Client: The target is a DUF192 domain-containing protein from a Bdellovibrionales bacterium: MKLINQTRNNTICENVIEATSLFDRARGLLGYQSLTSDSTMWIAKCNSIHTWFMKFPIDVVFVDRGLVVKKVITNLRPWRITFPVWSADSVFEFNAGIAKNQNIQPGDQLYVGR

The starting minibinder is: MEWILELLARRFGINSPAFRKRLREFLERLARRNPPPDEDDDYWDPQPTEEEKAFFRRFIAEAAQ

A model of the two together, with the target as the first chain:
Amino acid sequence: MKLINQTRNNTICENVIEATSLFDRARGLLGYQSLTSDSTMWIAKCNSIHTWFMKFPIDVVFVDRGLVVKKVITNLRPWRITFPVWSADSVFEFNAGIAKNQNIQPGDQLYVGR
Amino acid sequence: MEWILELLARRFGINSPAFRKRLREFLERLARRNPPPDEDDDYWDPQPTEEEKAFFRRFIAEAAQ
Repeated sequence: MKLINQTRNNTICENVIEATSLFDRARGLLGYQSLTSDSTMWIAKCNSIHTWFMKFPIDVVFVDRGLVVKKVITNLRPWRITFPVWSADSVFEFNAGIAKNQNIQPGDQLYVGR
Repeated sequence: MEWILELLARRFGINSPAFRKRLREFLERLARRNPPPDEDDDYWDPQPTEEEKAFFRRFIAEAAQ
């Protein structure tokens, strides 16, 4: 599965790691040493995240049920907790730098698929 | 503060009232020193000390069995 920005006609990541089970959603990126720049974790039914115990900074993209970007937080360092994004339904987590390099902006239409 | 407690309790599987009470007390100590910002900010940075990080690591391990 790829993550595509339809607004900007580019592929953000070639590999979407989907966290849908209760355990996987609770775990998120905990225990990871890093992500590759080609991977993102998609956490379903999530409007707030924490980075407690993380070992690297991340970029966080909150989207609504239609995958429209509602908020972008870049370079979120460990030991932080985000405020809920009440309009969000899920979140994508990336290595720090990806959101800027791929120019992900609020209002962008995203797509997950082939 | 209650949404932070619920977020962390959910994410770490903390269901026991005793452990949830201990988690609340820990969060309240952090918040007294570095209060969560207004809703307009993106995140809370509690700025835990290394001792507080070590405490929380032990606390989660204990709560998880």

Consultant: All structures and binding effects here are model predictions, and none is an experimental finding.

Client: Is the R57A variant predicted to be the better binder?

Consultant: No, it is predicted to be comparable, so the working design stays as it is. Arg57, in the binder's third helix, rests against the target's Phe53. Alanine still reaches that ring, although the binder's Ile60 loses touch with it. The long, charged end of the arginine seems to add little here.

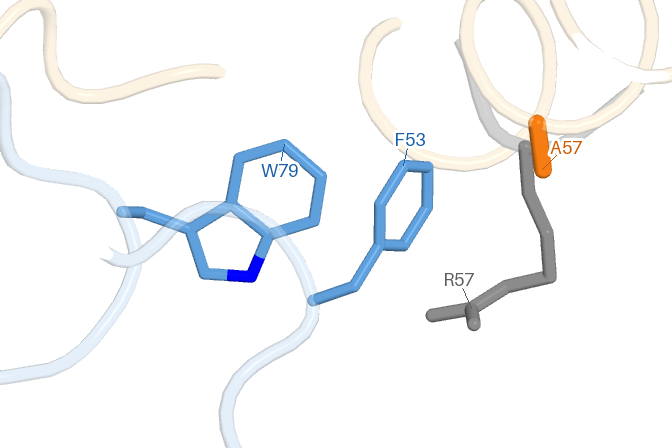
R57A beside the target's Phe53 and Trp79, with the old side chain in gray, the new one in orange and target residues in blue. The close-ups each come from a single predicted structure, whose polar contacts are dashed; the text goes by what most predictions agree on, which may be fewer bonds.

Client: Would F12V disrupt binding to the target?

Consultant: Yes, binding is predicted to weaken. Phe12, in the binder's first helix, lies against the target's His50 and Phe53, whereas valine reaches only Phe53. Other contacts come and go, but a small branched side chain probably cannot replace a ring spanning both aromatic neighbors. Phe12 stays.

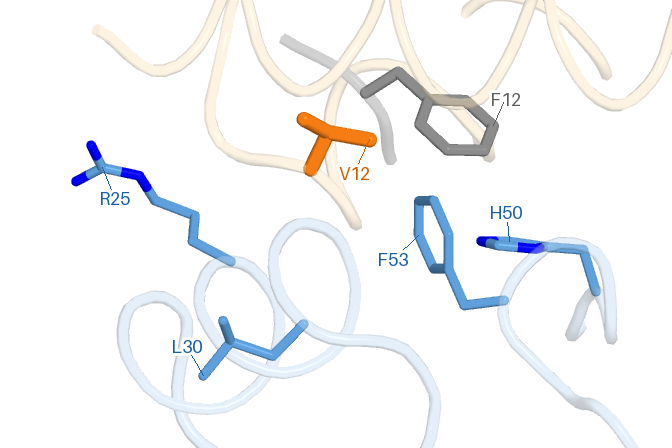
F12V with the target's Arg25, Leu30, His50 and Phe53.

Client: Is E51A likely to be harmful to binding?

Consultant: No, it is likely neutral. Position 51, in the binder's third helix, makes no lasting contact with the target as glutamate or as alanine. Removing this charge brings no predicted benefit, and the substitution is set aside.

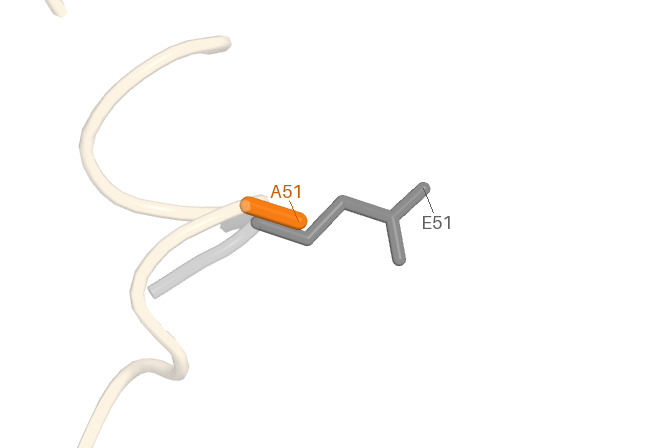
E51A, with no target residue near enough to be drawn.

Client: Does K53P make a better binder?

Consultant: No, the prediction is worse. The binder's Lys53, in the third helix, lies against the target's Trp79, and so does proline, so the contacts alone don't explain the loss. Lysine's long, positively charged chain may suit the face of that ring, and proline may also strain the helix. Lysine is kept.

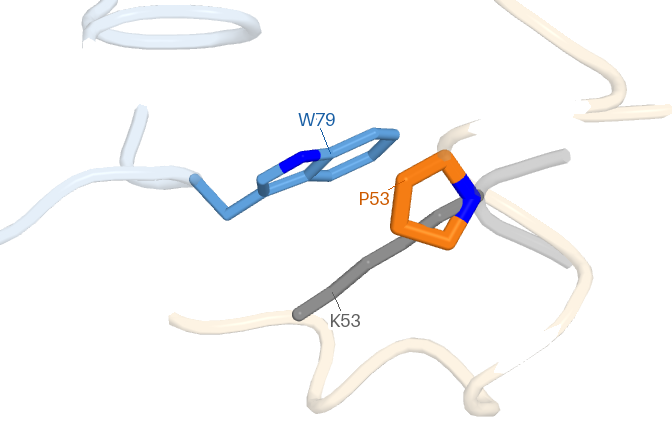
K53P next to the target's Trp79.

Client: Would L27T disrupt binding?

Consultant: Yes, it is expected to. Leu27, in the binder's second helix, only grazes the target's Trp52, as does threonine. Farther away, the binder's Tyr43 loses contact with the target's Ile73. Threonine is more polar and less suited to a helix, so the cost may lie in the binder's own fold. Leu27 remains.

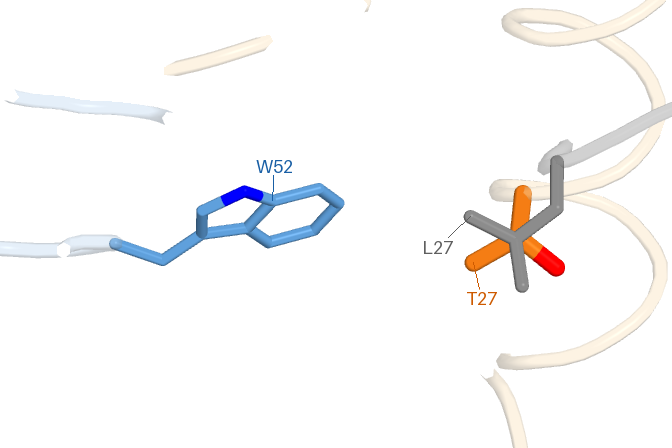
L27T near the target's Trp52.

Client: Are L7N and Q47N together likely to be harmful?

Consultant: No, the pair is likely neutral. In the binder's first helix, Leu7 touches the target's Ser48, while asparagine hydrogen-bonds to that serine, including its backbone, and reaches the target's Ile81. Binder loop position 47 has no stable contact either way.

The binder's Arg11 gains a salt bridge to the target's Asp24 but also nears the like-charged target Arg27, and hydrophobic contacts with the target's Trp52 and Ile73 are lost. Gains and losses may cancel, and neither substitution is adopted.

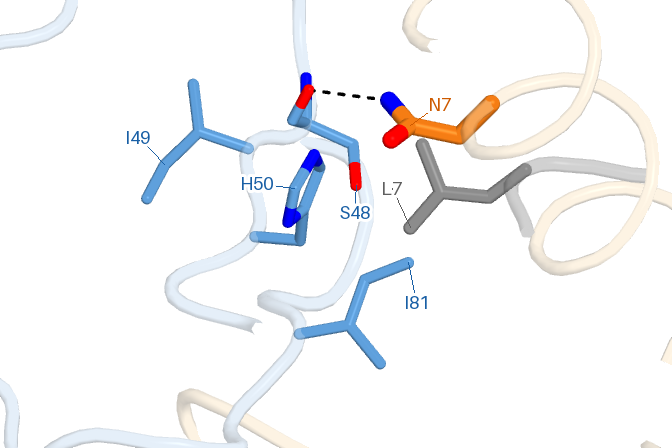
L7N with the target's Ser48, Ile49, His50 and Ile81.

Client: Is the variant with L7S and F12H predicted to bind better?

Consultant: No, it is predicted to bind worse, and both are dropped. In the binder's first helix, Ser7 only brushes the target's Ser48. His12 keeps phenylalanine's contacts with the target's His50 and Phe53 and adds a hydrogen bond to His50, but the binder's Arg11 loses its bond to the Ser48 backbone. Making this helix face more polar may cost hydrophobic burial, though neither substitution can be blamed alone.

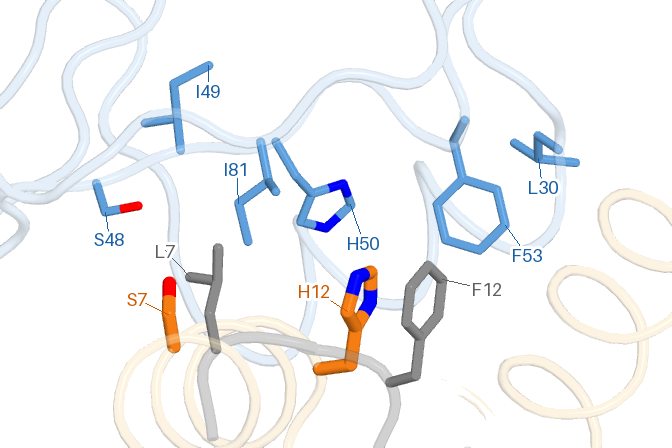
L7S and F12H with the target's Ser48, Ile49, His50, Phe53 and Ile81.

Client: Would E39K disrupt binding?

Consultant: No, binding looks undisturbed in the prediction. Glu39, in the binder's long loop, skims the target's Phe83, and lysine has no lasting contact. Tolerating a reversed charge suggests that this position mostly faces solvent. The working design is unchanged.

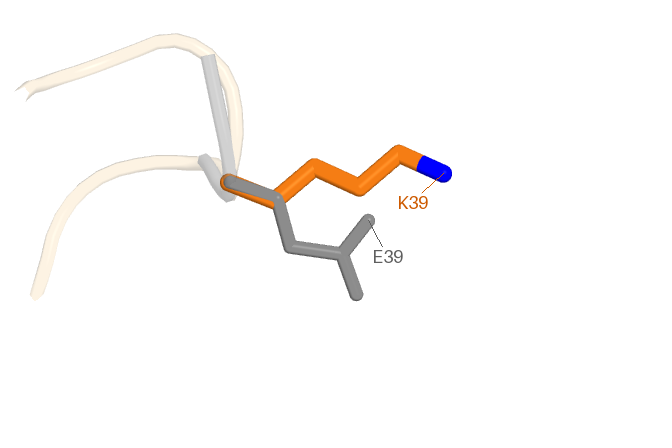
E39K, with no target residue close enough to appear.

Client: Is I4A likely to be harmful?

Consultant: No, it is likely beneficial, and this variant becomes the working design. Ile4, in the binder's first helix, hardly meets the target's Ile81, yet the smaller alanine sits against it. The binder's Leu7 now also reaches the target's Ile49 and His50, while its Trp3 lets go of the target's Thr82. Removing bulk plausibly lets the helix settle closer.

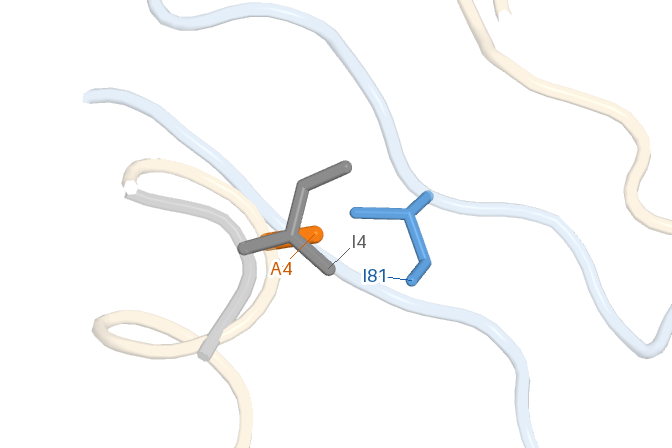
I4A beside the target's Ile81.

Client: Is R11S predicted to give a better binder?

Consultant: Yes, it is predicted to be better, and it joins I4A in the working design. Arg11, also in the binder's first helix, hydrogen-bonds to the backbone of the target's Ser48 and leans on the target's His50. Serine exchanges both for a hydrogen bond to His50. A short side chain may make its bond at less cost, since it has less flexibility to lose and no charge to bury.

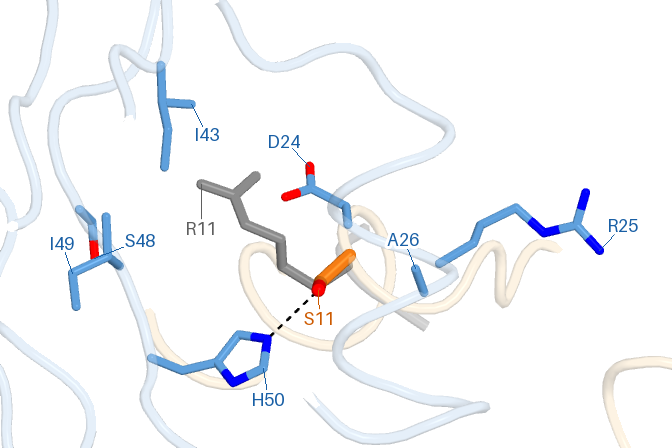
R11S with nearby target residues including Asp24, Arg25, Ser48 and His50.

Client: Would K53H disrupt binding?

Consultant: Yes, the model predicts weaker binding, so the binder keeps Lys53. Histidine still meets the target's Trp79, and the contacts again offer no explanation. Like proline, it is shorter than lysine and lacks a dependable positive charge, which could matter against an electron-rich ring.

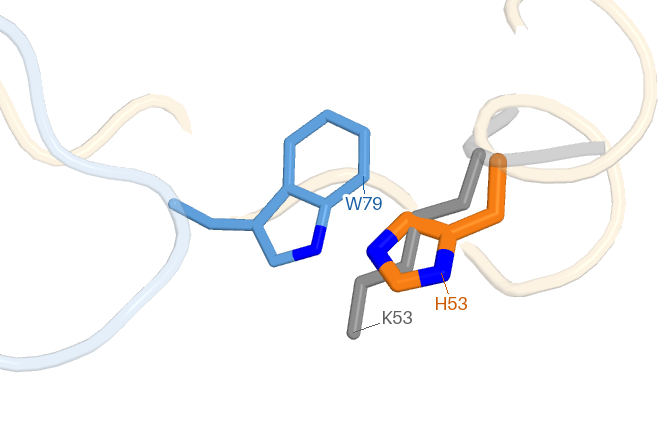
K53H against the target's Trp79.

Client: Is P37H likely to be harmful?

Consultant: No, it is likely neutral. Pro37, in the binder's long loop, rests on the target's Phe83, which histidine only brushes. Loosening that contact has no clear predicted cost, so it is probably peripheral. The working design retains proline.

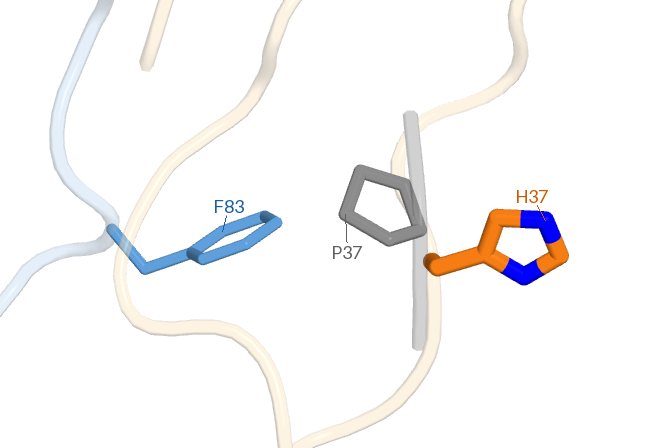
P37H near the target's Phe83.

Client: Does L30A give the better binder?

Consultant: No, it is predicted to be worse and is not kept. Leu30, in the binder's second helix, presses against the target's Trp52. Alanine falls short, and the binder's Leu27, which by now also rests on that ring, loses its contact too. Trp52 apparently needs enough hydrophobic bulk around it.

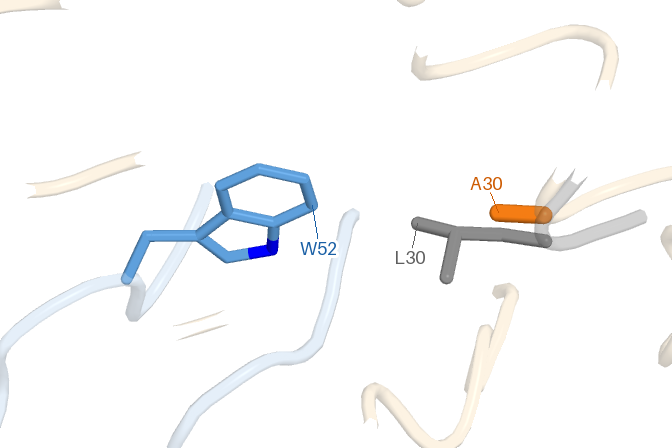
L30A with the target's Trp52.

Client: Would K53L disrupt binding?

Consultant: Yes, disruption is predicted, and lysine stays. Leucine keeps the contact with the target's Trp79, but the binder's Phe56 loses that ring and its Leu27 loses the target's Trp52. Leucine suits helices, so helix strain cannot readily explain every result at binder position 53. What proline, histidine and leucine all lack is lysine's reach and full charge, which may be what this site favors.

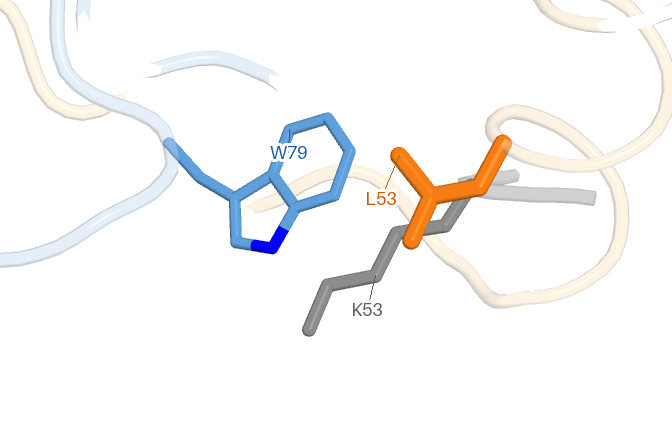
K53L alongside the target's Trp79.

Client: Is L30M likely to be harmful?

Consultant: No, it is likely neutral. Methionine preserves the binder's contact with the target's Trp52, although the binder's Phe56 slips off the target's Trp79. Set beside the alanine variant, this suggests that hydrophobic size matters more here than exact shape. With no predicted gain, Leu30 stays.

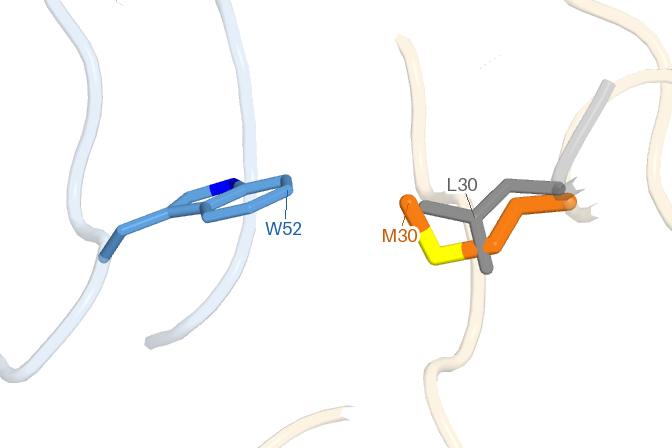
L30M beside the target's Trp52.

Client: Is the variant with D41A and R57A predicted to bind better?

Consultant: Yes, it is predicted to be better, and both enter the working design. Binder loop position 41 just grazes the target's Phe83 before and after. In the current working design, Arg57 touches the target's Phe53 but also sits near the target's positively charged Lys55. Alanine keeps the ring contact without that like-charge pairing, while the binder's Phe56 loses the target's Trp79.

Relieved repulsion is a plausible reason. However, R57A alone looked neutral in the starting design, and D41A never appears alone, so the credit belongs to the pair.

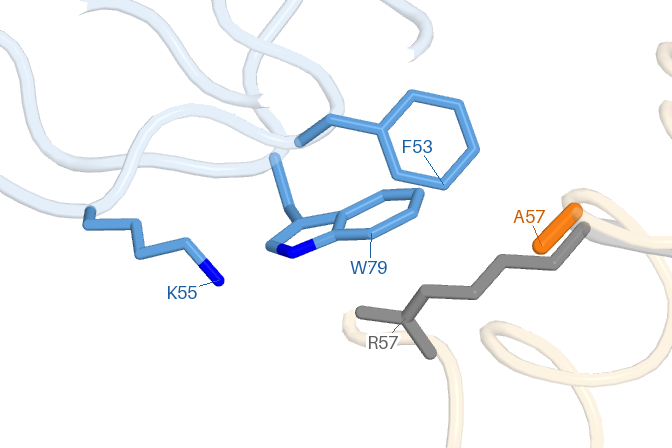
R57A with the target's Phe53, Lys55 and Trp79.

Client: Would D38L disrupt binding?

Consultant: No, predicted binding is about the same. Asp38, in the binder's long loop, makes only glancing contact with the target's Phe83, and leucine finds no steady partner. Extra hydrophobicity seems to gain nothing without a surface to cover, so aspartate remains.

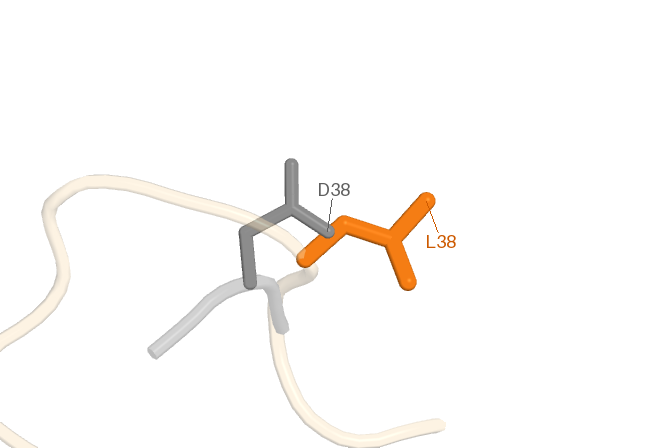
D38L, with no target residue within drawing range.

Client: Is L7W likely to be harmful?

Consultant: Yes, it is likely harmful, and Leu7 is kept. The binder's leucine sits against the target's Ser48, Ile49 and His50. Tryptophan retains these and extends to the target's Cys46 and Ile81, while the binder's Phe56 regains the target's Trp79. These contacts don't account for the loss, though the large ring may crowd a helix that seems to benefit from sitting close.

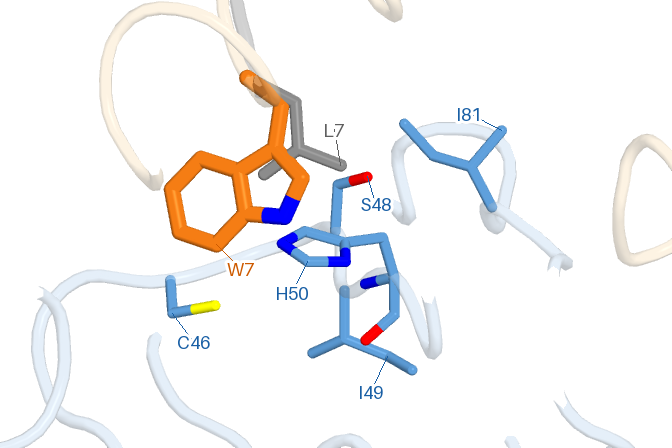
L7W with the target's Cys46, Ser48, Ile49, His50 and Ile81.

Client: Which design comes out best overall?

Consultant: The one carrying I4A, R11S, D41A and R57A, which is predicted to bind far better than the start and has a confidently modelled interface. Its sequence is: MEWALELLARSFGINSPAFRKRLREFLERLARRNPPPDEDADYWDPQPTEEEKAFFARFIAEAAQ

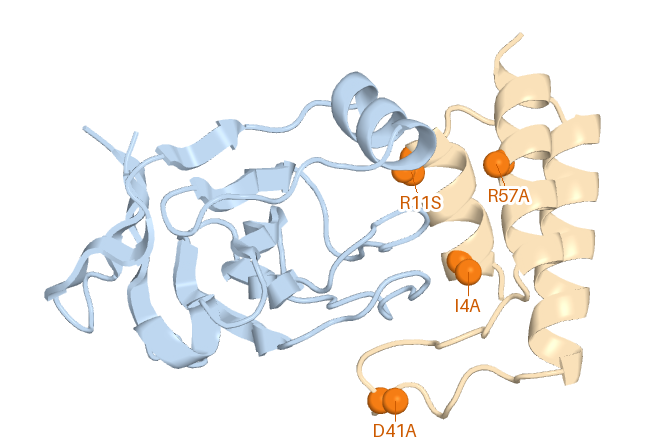
The whole final complex, with the target in pale blue, the binder in pale orange and the side chains that differ from the start as orange spheres.

Client: What does this target want from a binder?

Consultant: The predictions favor hydrophobic cover for the target's His50, Trp52, Phe53 and Ile81. The binder's Leu8, Phe12, Phe26, Leu27, Leu30, Phe56 and Ile60 supply much of it, with a ring preferred at 12, leucine or methionine at 30, and lysine at 53 facing the target's Trp79. In the first helix, they favor small alanine at 4, medium-sized leucine at 7, and serine at 11 bonding to the target's His50.

The binder's Asp42 and Trp44 pair through their backbones with the target's Phe83 and Ile81, and its Asp42 and Asp45 form salt bridges to the target's Lys71 and Arg80. These residues are never varied, so their importance is inferred from the structure. Binder positions 37 to 39 and 51 look tolerant, and alanines at 41 and 57 are favored together.

The predictions argue against shrinking binder positions 12 or 30, putting threonine at 27 or tryptophan at 7, replacing Lys53, and possibly placing positive charge near the target's Lys55. On this surface, a close fit appears to matter more than additional contacts.